# Reading an antibody interface with ribonuclease VapC

The target is bacterial ribonuclease VapC: MDAFDADVLIYAAVPGHPLGSPVRALLAASEPGVPAGIGSTLLLPELLIKPVRTENVGEVQQLTALVARLDLLPCDAATARLAVALGARYALRAADAVHLATAVHARAERFVTNNRKDFPETIGEIAITYPDRLSPPS

The starting antibody Fv, numbered sequentially along each chain, is: VH: EVQLVQSGAEVKKPGASVKVSCKASGYTLTNHAIHWVRQAPGQGLEWIGGIRPVNGKPFYRRKFQGRVTMTADTSTSTVYMELSSLRSEDTAVYYCARYWTLRDKRSYWGQGTLVTVSS VL: DVQVTQSPSSLSASVGDRVTITCRSSESIDFLTPDYFFSWYLHKPGKAPQLLIYEASKRASGVPDRFSGSGSGTDFTLTISSLQPEDFATYYCQQEEFNIWTFGQGTKVEIK

The two are predicted to dock like this:
């Protein structure tokens, strides 16, 4: 099961984006009625505030369709506490820590992100996966 | 239905190596880490290590580093654990296991593989 | 390395008894969420181990409500409220630390 960071979903919402294509392929590969992966409910404000504020209806529709493929998990007390521990260990900002903690708490196998600086592959609690390491769409 | 099916029992001499297989079915192998646990006669459960098949990256208990190698073959949905330089205290039942998740609050274990090390 | 000390090592009990097993970790790997990383297993000879409790107190799928877990920090308890014939087995606690699993020594629950 895959968990998704906000940045890779932004890429997936841009038609023809080379880092978005493998992410779109992952999201499309799931069977109908089965979530393509998971993410934090924090994805919604992180992805949608700017396009809503700037009245970019097309971007809102694209991001909403992508996120609809995910099972969004709330940042409950356990996830928030885990986010403190992971954020302290890896020097993460709060939003990044919540995304990672959501993935780890859900026991996802991969955290798909393009933020190499904040999410290096040395993180041990989950496999960090960058979009350029995913199989290209056929 | 998720299943982990292990290779059969093995009898080895001290100093040899053993390679145990664990074939996964009912799910995509790269979706979950596989852990290895053993139980020697009259002893408790002892964790050996695990592997994330999605990137082939193993992680080992320090006690076994240098003697254990874990690999994954996604094309056959199979993981392997190889233990070298066998000693009599390595006689045990070896299990592969898939850990619980929030979506599947159940662990899945192979049937176990008896490895006997005797002269 | 984390060490997990389980007690008692064995106990004898009758059907219907309340059974309590304890585990103590040498350290908490996450002072804010130590219970997240703590589980209990049942193991019968000739069978694979079975998850009973995860996150210290949550029952795994299909586990009867006579099994309960509690604890936080370094001290954790498994309770069987009314022992059944199928509950005679060896029980293990387990702590997870950055993919590393540490099992307690086990508690054998035998029929009296």
């Amino acid at each position: 099961m895959d968990a998704f960071d906000a940045d890779v979903l932004i890429y997936a919402a841009v038609p023809g984006h080379p880092l978005g294509s493998p992410v779109r392929a992952l999201l499309a590969a799931s069977e109908p009625g089965v979530p393509a992966g998971i993410g934090s409910t924090l994805l919604l404000p992180e992805l949608l505030i700017k396009p809503v504020r700037t009245e970019n209806v097309g971007e809102v529709q694209q991001l909403t369709a992508l996120v609809a493929r995910l099972d969004l998990l709330p940042c409950d007390a356990a996830t928030a506490r885990l986010a403190v521990a992971l954020g302290a260990r890896y020097a993460l900002r709060a939003a990044d820590a919540v995304h990672l903690a959501t993935a780890v708490h859900a026991r996802a196998e991969r955290f798909v992100t393009n933020n190499r600086k904040d999410f290096p592959e040395t993180i041990g609690e989950i496999a960090i996966t960058y979009p350029d390491r995913l199989s290209p769409p056929s | 239905e998720v299943q982990l099916v292990q290779s059969g029992a093995e009898v080895k001499k001290p100093g040899a190596s053993v390679k145990v297989s664990c074939k996964a079915s009912g799910y995509t192998l790269t979706n979950h880490a596989i852990h290895w646990v053993r139980q020697a006669p009259g002893q408790g459960l002892e964790w050996i290590g695990g592997i994330r098949p999605v990137n082939g990256k193993p992680f080992y208990r320090r006690k076994f580093q240098g003697r254990v190698t874990m690999t994954a073959d996604t094309s056959t949905s199979t993981v392997y654990m190889e233990l070298s330089s066998l000693r009599s205290e390595d006689t045990a039942v070896y299990y592969c296991a898939r850990y619980w998740t929030l979506r599947d609050k159940r662990s899945y274990w192979g049937q176990g593989t008896l490895v006997t090390v005797s002269s | 390395d984390v060490q997990v000390t389980q007690s008692p090592s064995s106990l004898s009990a009758s059907v219907g008894d309340r059974v309590t097993i304890t585990c103590r970790s040498s350290e908490s790997i996450d002072f804010l969420t130590p219970d997240y990383f703590f589980s209990w297993y049942l193991h019968k000879p000739g069978k694979a181990p079975q998850l009973l409790i995860y996150e210290a107190s949550k029952r795994a799928s299909g586990v009867p409500d006579r099994f309960s877990g509690s604890g936080s920090g370094t001290d954790f308890t498994l309770t069987i409220s009314s022992l059944q014939p199928e509950d005679f087995a060896t029980y293990y606690c387990q702590q997870e630390e950055f993919n590393i699993w540490t099992f307690g020594q086990g508690t054998k629950v035998e029929i009296k």

All structures and binding effects here are computed predictions, not experimental measurements.

## The heavy-chain loops

What does H:H32K do to binding? (H: and L: mark the binder's heavy and light chains; unprefixed residues are the target's.) The original histidine, in CDR-H1, only grazes E109.

Predicted binding is severely impaired, so the starting design stays. The variant cannot be placed reliably on the target, which leaves no contacts to explain the loss.

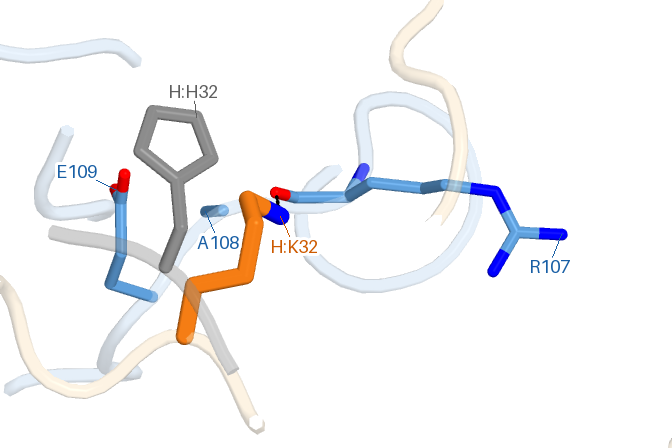
H:H32K beside R107, A108 and E109, with the old side chain in gray, the new one in orange and target residues in blue. Dashes in these pictures mark polar contacts in a single prediction; some don't hold up in repeat predictions, and the text doesn't count them.

Does H:L102Y push affinity up or down? This CDR-H3 leucine rests against the helix residues H105 and A106.

Up, in the prediction, and the substitution is carried forward. The tyrosine touches M1, I38, D71, L73 and A106, hydrogen bonds to D71, and forms a backbone-to-backbone hydrogen bond with A106. Its longer side chain probably fills a partly nonpolar pocket while offering a hydroxyl to the acid there.

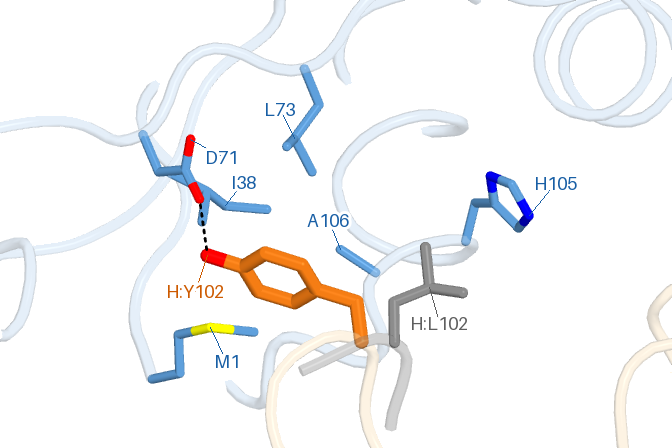
H:L102Y with target residues M1, I38, D71, L73, H105 and A106.

Will the target be held less tightly after H:V54A? The valine, in CDR-H2, lies against R110.

Yes, less tightly according to the model, so valine stays. Alanine still reaches R110, but probably covers less of the nonpolar stem of that arginine.

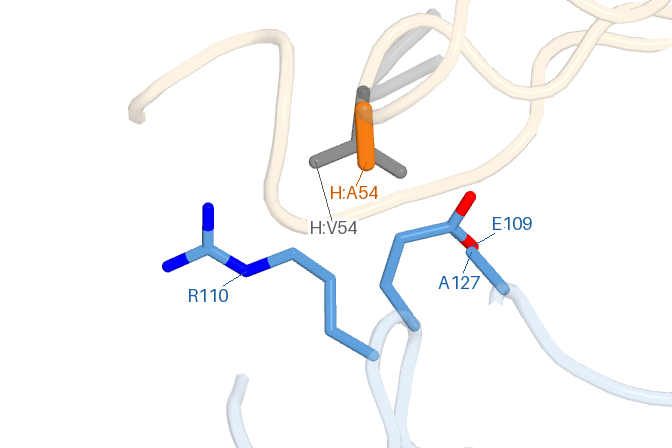
H:V54A with target residues E109, R110 and A127.

Does H:R52Y help, hurt or make no difference? This CDR-H2 arginine forms a salt bridge with E109 and a hydrogen bond to the backbone of E125.

It hurts predicted binding badly and is dropped. No dependable bound structure emerges. A likely cause is that tyrosine lacks the positive charge that suits these acidic target loops.

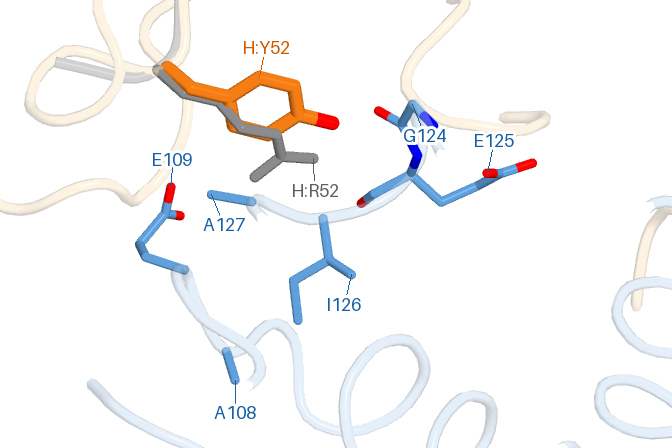
H:R52Y, with the variant laid onto the earlier design's pose, near E109, E125 and I126.

How does H:W100E alter the interaction? The tryptophan, in CDR-H3, leans on R107.

The modelled interaction is diminished, and the substitution is not kept. Glutamate does form a salt bridge with R107. Elsewhere, L:F37 gains contact with V104 and R107, while L:F98 trades L82 and L86 for R89. The new charge pair may not repay the cost of stripping water from a carboxylate.

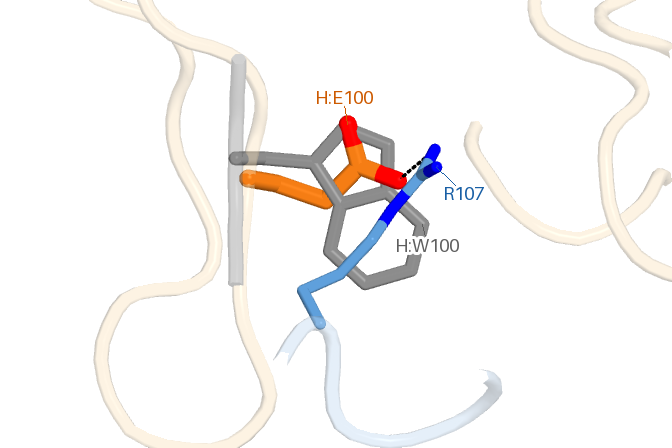
H:W100E with target residue R107.

## The light-chain loops

What is the effect of L:N99Q on binding? The asparagine, in CDR-L3, hydrogen bonds to the backbone of G124.

Predicted binding is essentially unchanged, and asparagine stays. Glutamine keeps the hydrogen bond and also presses against G124, while L:F98 again leaves L82 and L86 for R89. Either amide seems able to do the job.

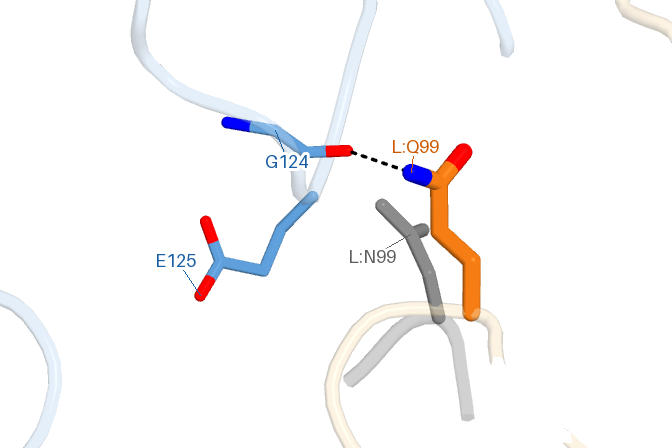
L:N99Q with target residues G124 and E125.

Which way does L:Y36I move affinity? In the best design so far, this CDR-L1 tyrosine sits against L82 and H105.

Computed affinity goes up, and the substitution joins H:L102Y. Isoleucine keeps the L82 contact, and its backbone hydrogen bonds to R107. Elsewhere, L:D35 gains a salt bridge with R81, L:L32 meets A85 and H:T28 hydrogen bonds to E31, although L:F98 loses L82 and L86. The smaller side chain may let CDR-L1 settle more comfortably against the target helix.

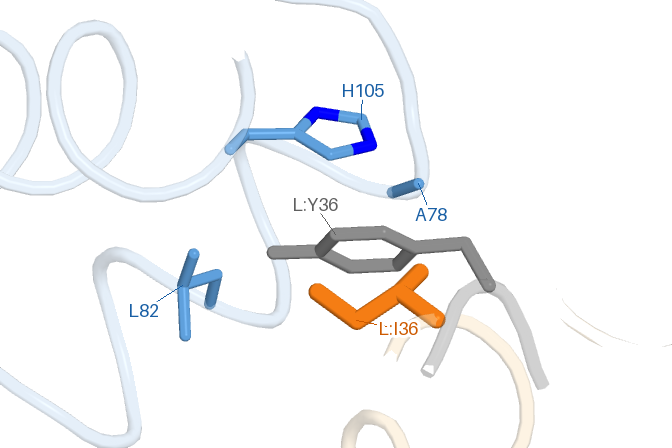
L:Y36I with target residues A78, L82 and H105.

## Around the target's R107 and E109

Is the grip looser after H:Y99D? This CDR-H3 tyrosine makes only glancing contact with R107 in the best design so far.

No, it is predicted to be about as tight, and tyrosine stays. Aspartate forms a salt bridge with R107, and H:R52 and H:V54 pack against E109, but the backbone bond from L:I36 to R107 disappears. The gains and costs may roughly cancel.

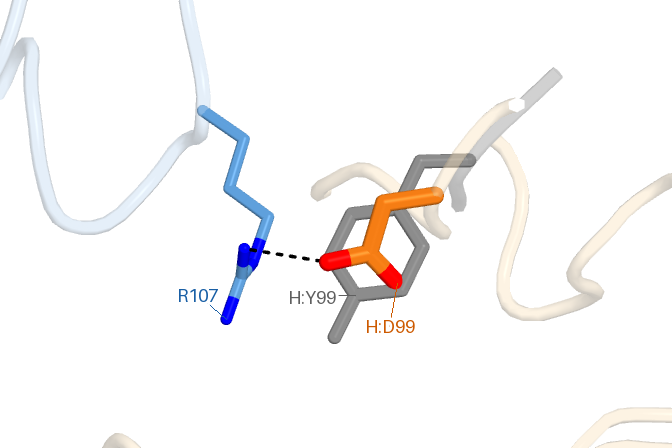
H:Y99D with target residue R107.

Is H:H32K helpful, harmful or neutral with H:L102Y and L:Y36I in place? The histidine still just brushes E109.

It is very harmful in the model, so histidine stays. This time there is a structure to inspect, in which lysine lies against E109 and forms a salt bridge with it. Those contacts do not explain the loss. Histidine may support the shape of CDR-H1 in a way lysine cannot, which would fit both designs with this substitution.

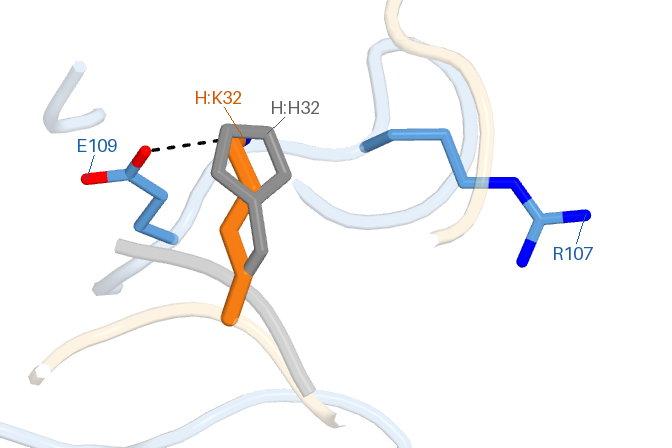
H:H32K, with the old binder laid onto the new pose, near R107 and E109.

What happens to the interaction with H:R52V? In the best design so far, the CDR-H2 arginine pairs with the charge of E109.

The predicted interaction is greatly diminished, and arginine stays. The model finds no trustworthy placement for the variant. Valine is short and tyrosine is bulky, so their shared lack of charge is a likelier explanation than size alone.

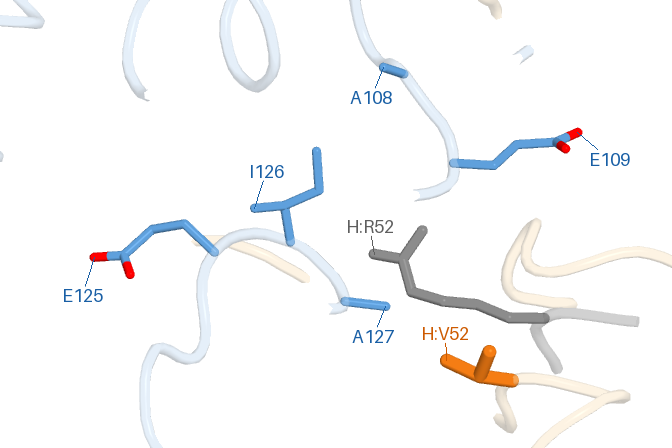
H:R52V with target residues A108, E109, E125, I126 and A127.

## CDR-L1 and CDR-H3

How does binding respond to L:L32I? This CDR-L1 leucine touches V84 and A85, and its backbone hydrogen bonds to R81.

Computed binding is about the same, so leucine stays. Isoleucine preserves the backbone bond and rests on R81 and V84, while H:T28 loses its bond to E31. This stretch of helix seems to accept either nonpolar shape.

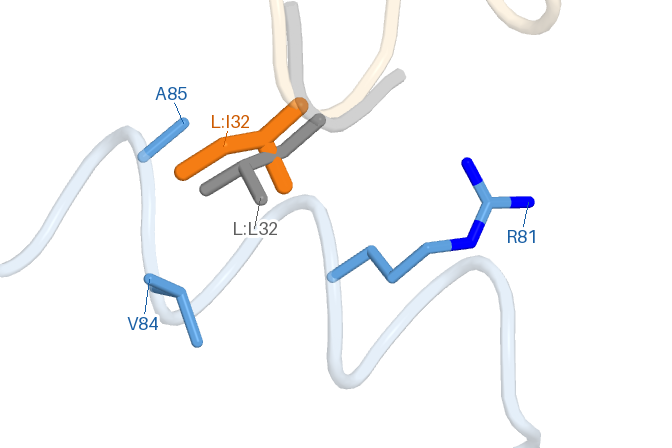
L:L32I with target residues R81, V84 and A85.

Does affinity rise or fall with H:W100I? The CDR-H3 tryptophan still lies against R107.

Predicted affinity rises, and the substitution joins H:L102Y and L:Y36I. Isoleucine hardly reaches R107. H:V54 gains contact with E109, while the hydrogen bonds from H:T28 to E31 and from the L:I36 backbone to R107 are lost. The contacts offer no clear reason for the gain. A compact nonpolar residue may fit the loop better than tryptophan, without the cost of burying a charge that glutamate could incur.

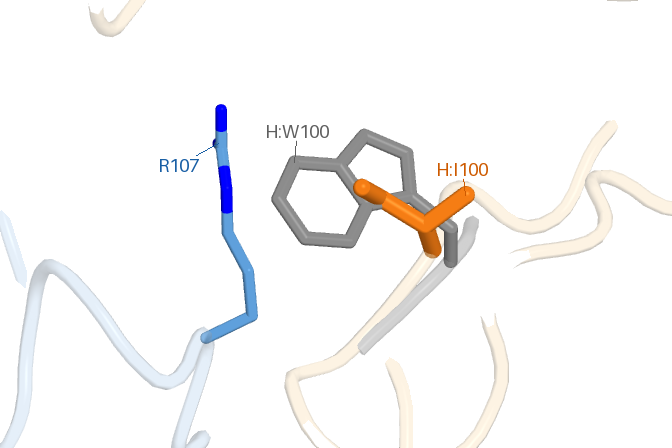
H:W100I with target residue R107.

## CDR-H1 and CDR-H2 at the acidic loops

Will H:A33K weaken the hold on the target? The alanine, in CDR-H1, hydrogen bonds to E109 through its backbone.

No, the modelled hold is about equal, and alanine stays. Lysine keeps the backbone bond and lies along E109, but brings its positive charge close to R107. Meanwhile, H:R52 gains contact with I126 and a hydrogen bond to the E109 backbone, L:D30 forms a salt bridge with R89, and H:V54 leaves E109. Repulsion may offset the added contacts.

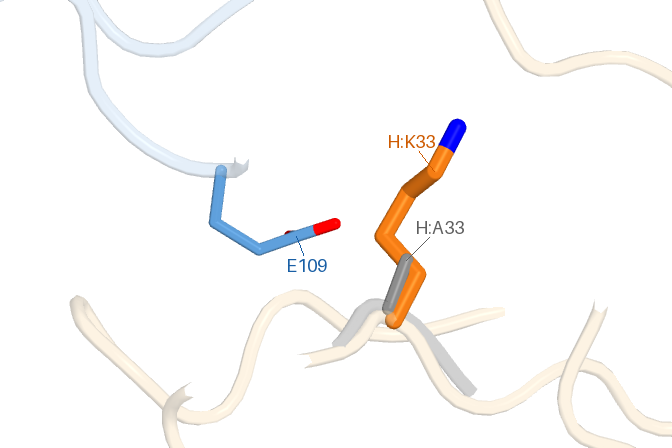
H:A33K with target residue E109.

Does H:R52L help, hurt or leave things as they are? Here the CDR-H2 arginine has both its salt bridge with E109 and its hydrogen bond to the E125 backbone.

It hurts predicted binding severely, so arginine stays. The bound arrangement is too uncertain to read. Leucine can mimic part of arginine's nonpolar stem, but like tyrosine and valine it lacks the charged tip that probably matters here.

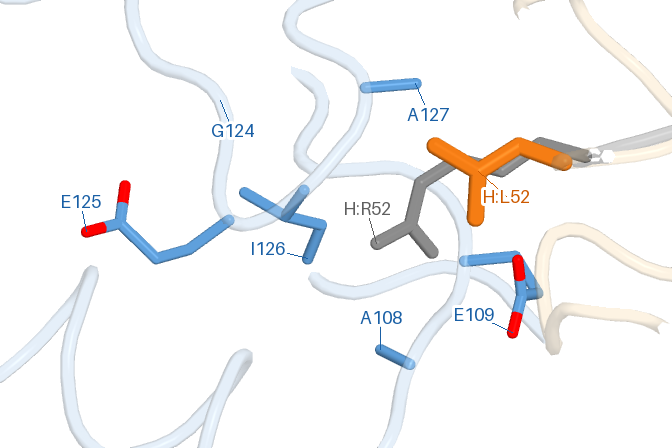
H:R52L, with the variant laid onto the earlier design's pose, near E109, E125 and I126.

## The whole interface

The best design overall carries H:L102Y, L:Y36I and H:W100I. It is predicted to bind far better than the starting design, and its interface is modelled with confidence.

Its sequence is: VH: EVQLVQSGAEVKKPGASVKVSCKASGYTLTNHAIHWVRQAPGQGLEWIGGIRPVNGKPFYRRKFQGRVTMTADTSTSTVYMELSSLRSEDTAVYYCARYITYRDKRSYWGQGTLVTVSS VL: DVQVTQSPSSLSASVGDRVTITCRSSESIDFLTPDIFFSWYLHKPGKAPQLLIYEASKRASGVPDRFSGSGSGTDFTLTISSLQPEDFATYYCQQEEFNIWTFGQGTKVEIK

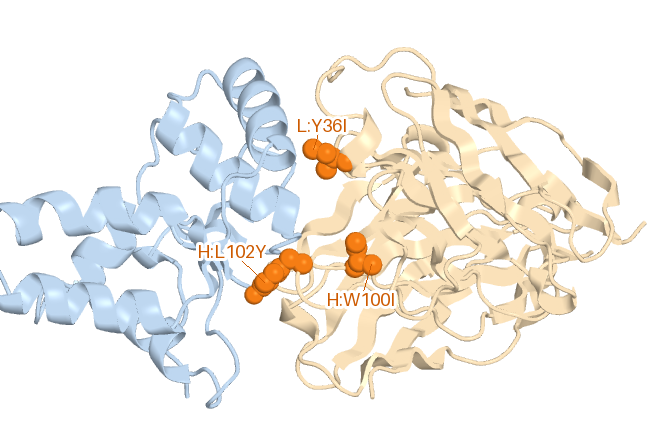
The whole final complex, with the target in pale blue, the binder in pale orange and side chains that differ from the start as orange spheres.

## What VapC wants from a binder

The predictions favor arginine at H:52, facing E109 and the E125 backbone, and tyrosine at H:102, reaching I38 and L73 while hydrogen bonding to D71. They prefer valine to alanine at H:54, beside R110, and isoleucine to the large aromatics at H:100 and L:36. In the best design, L:I36 rests on A78, with L:T33 and L:F37 covering L82.

Salt bridges from H:R103 to D71, L:D35 to R81 and L:E96 to R107 also support the modelled interface, though no substitution tests them directly. There appears to be some freedom at H:33 and H:99, as well as room for either amide at L:99 and for leucine or isoleucine at L:32.

The predictions argue against uncharged replacements for H:R52, lysine in place of H:H32, and glutamate at H:100. They also give no reason to add a charge merely because an opposite one is nearby: the substituted residues that form new salt bridges with R107 or E109 leave predicted binding unchanged or worse.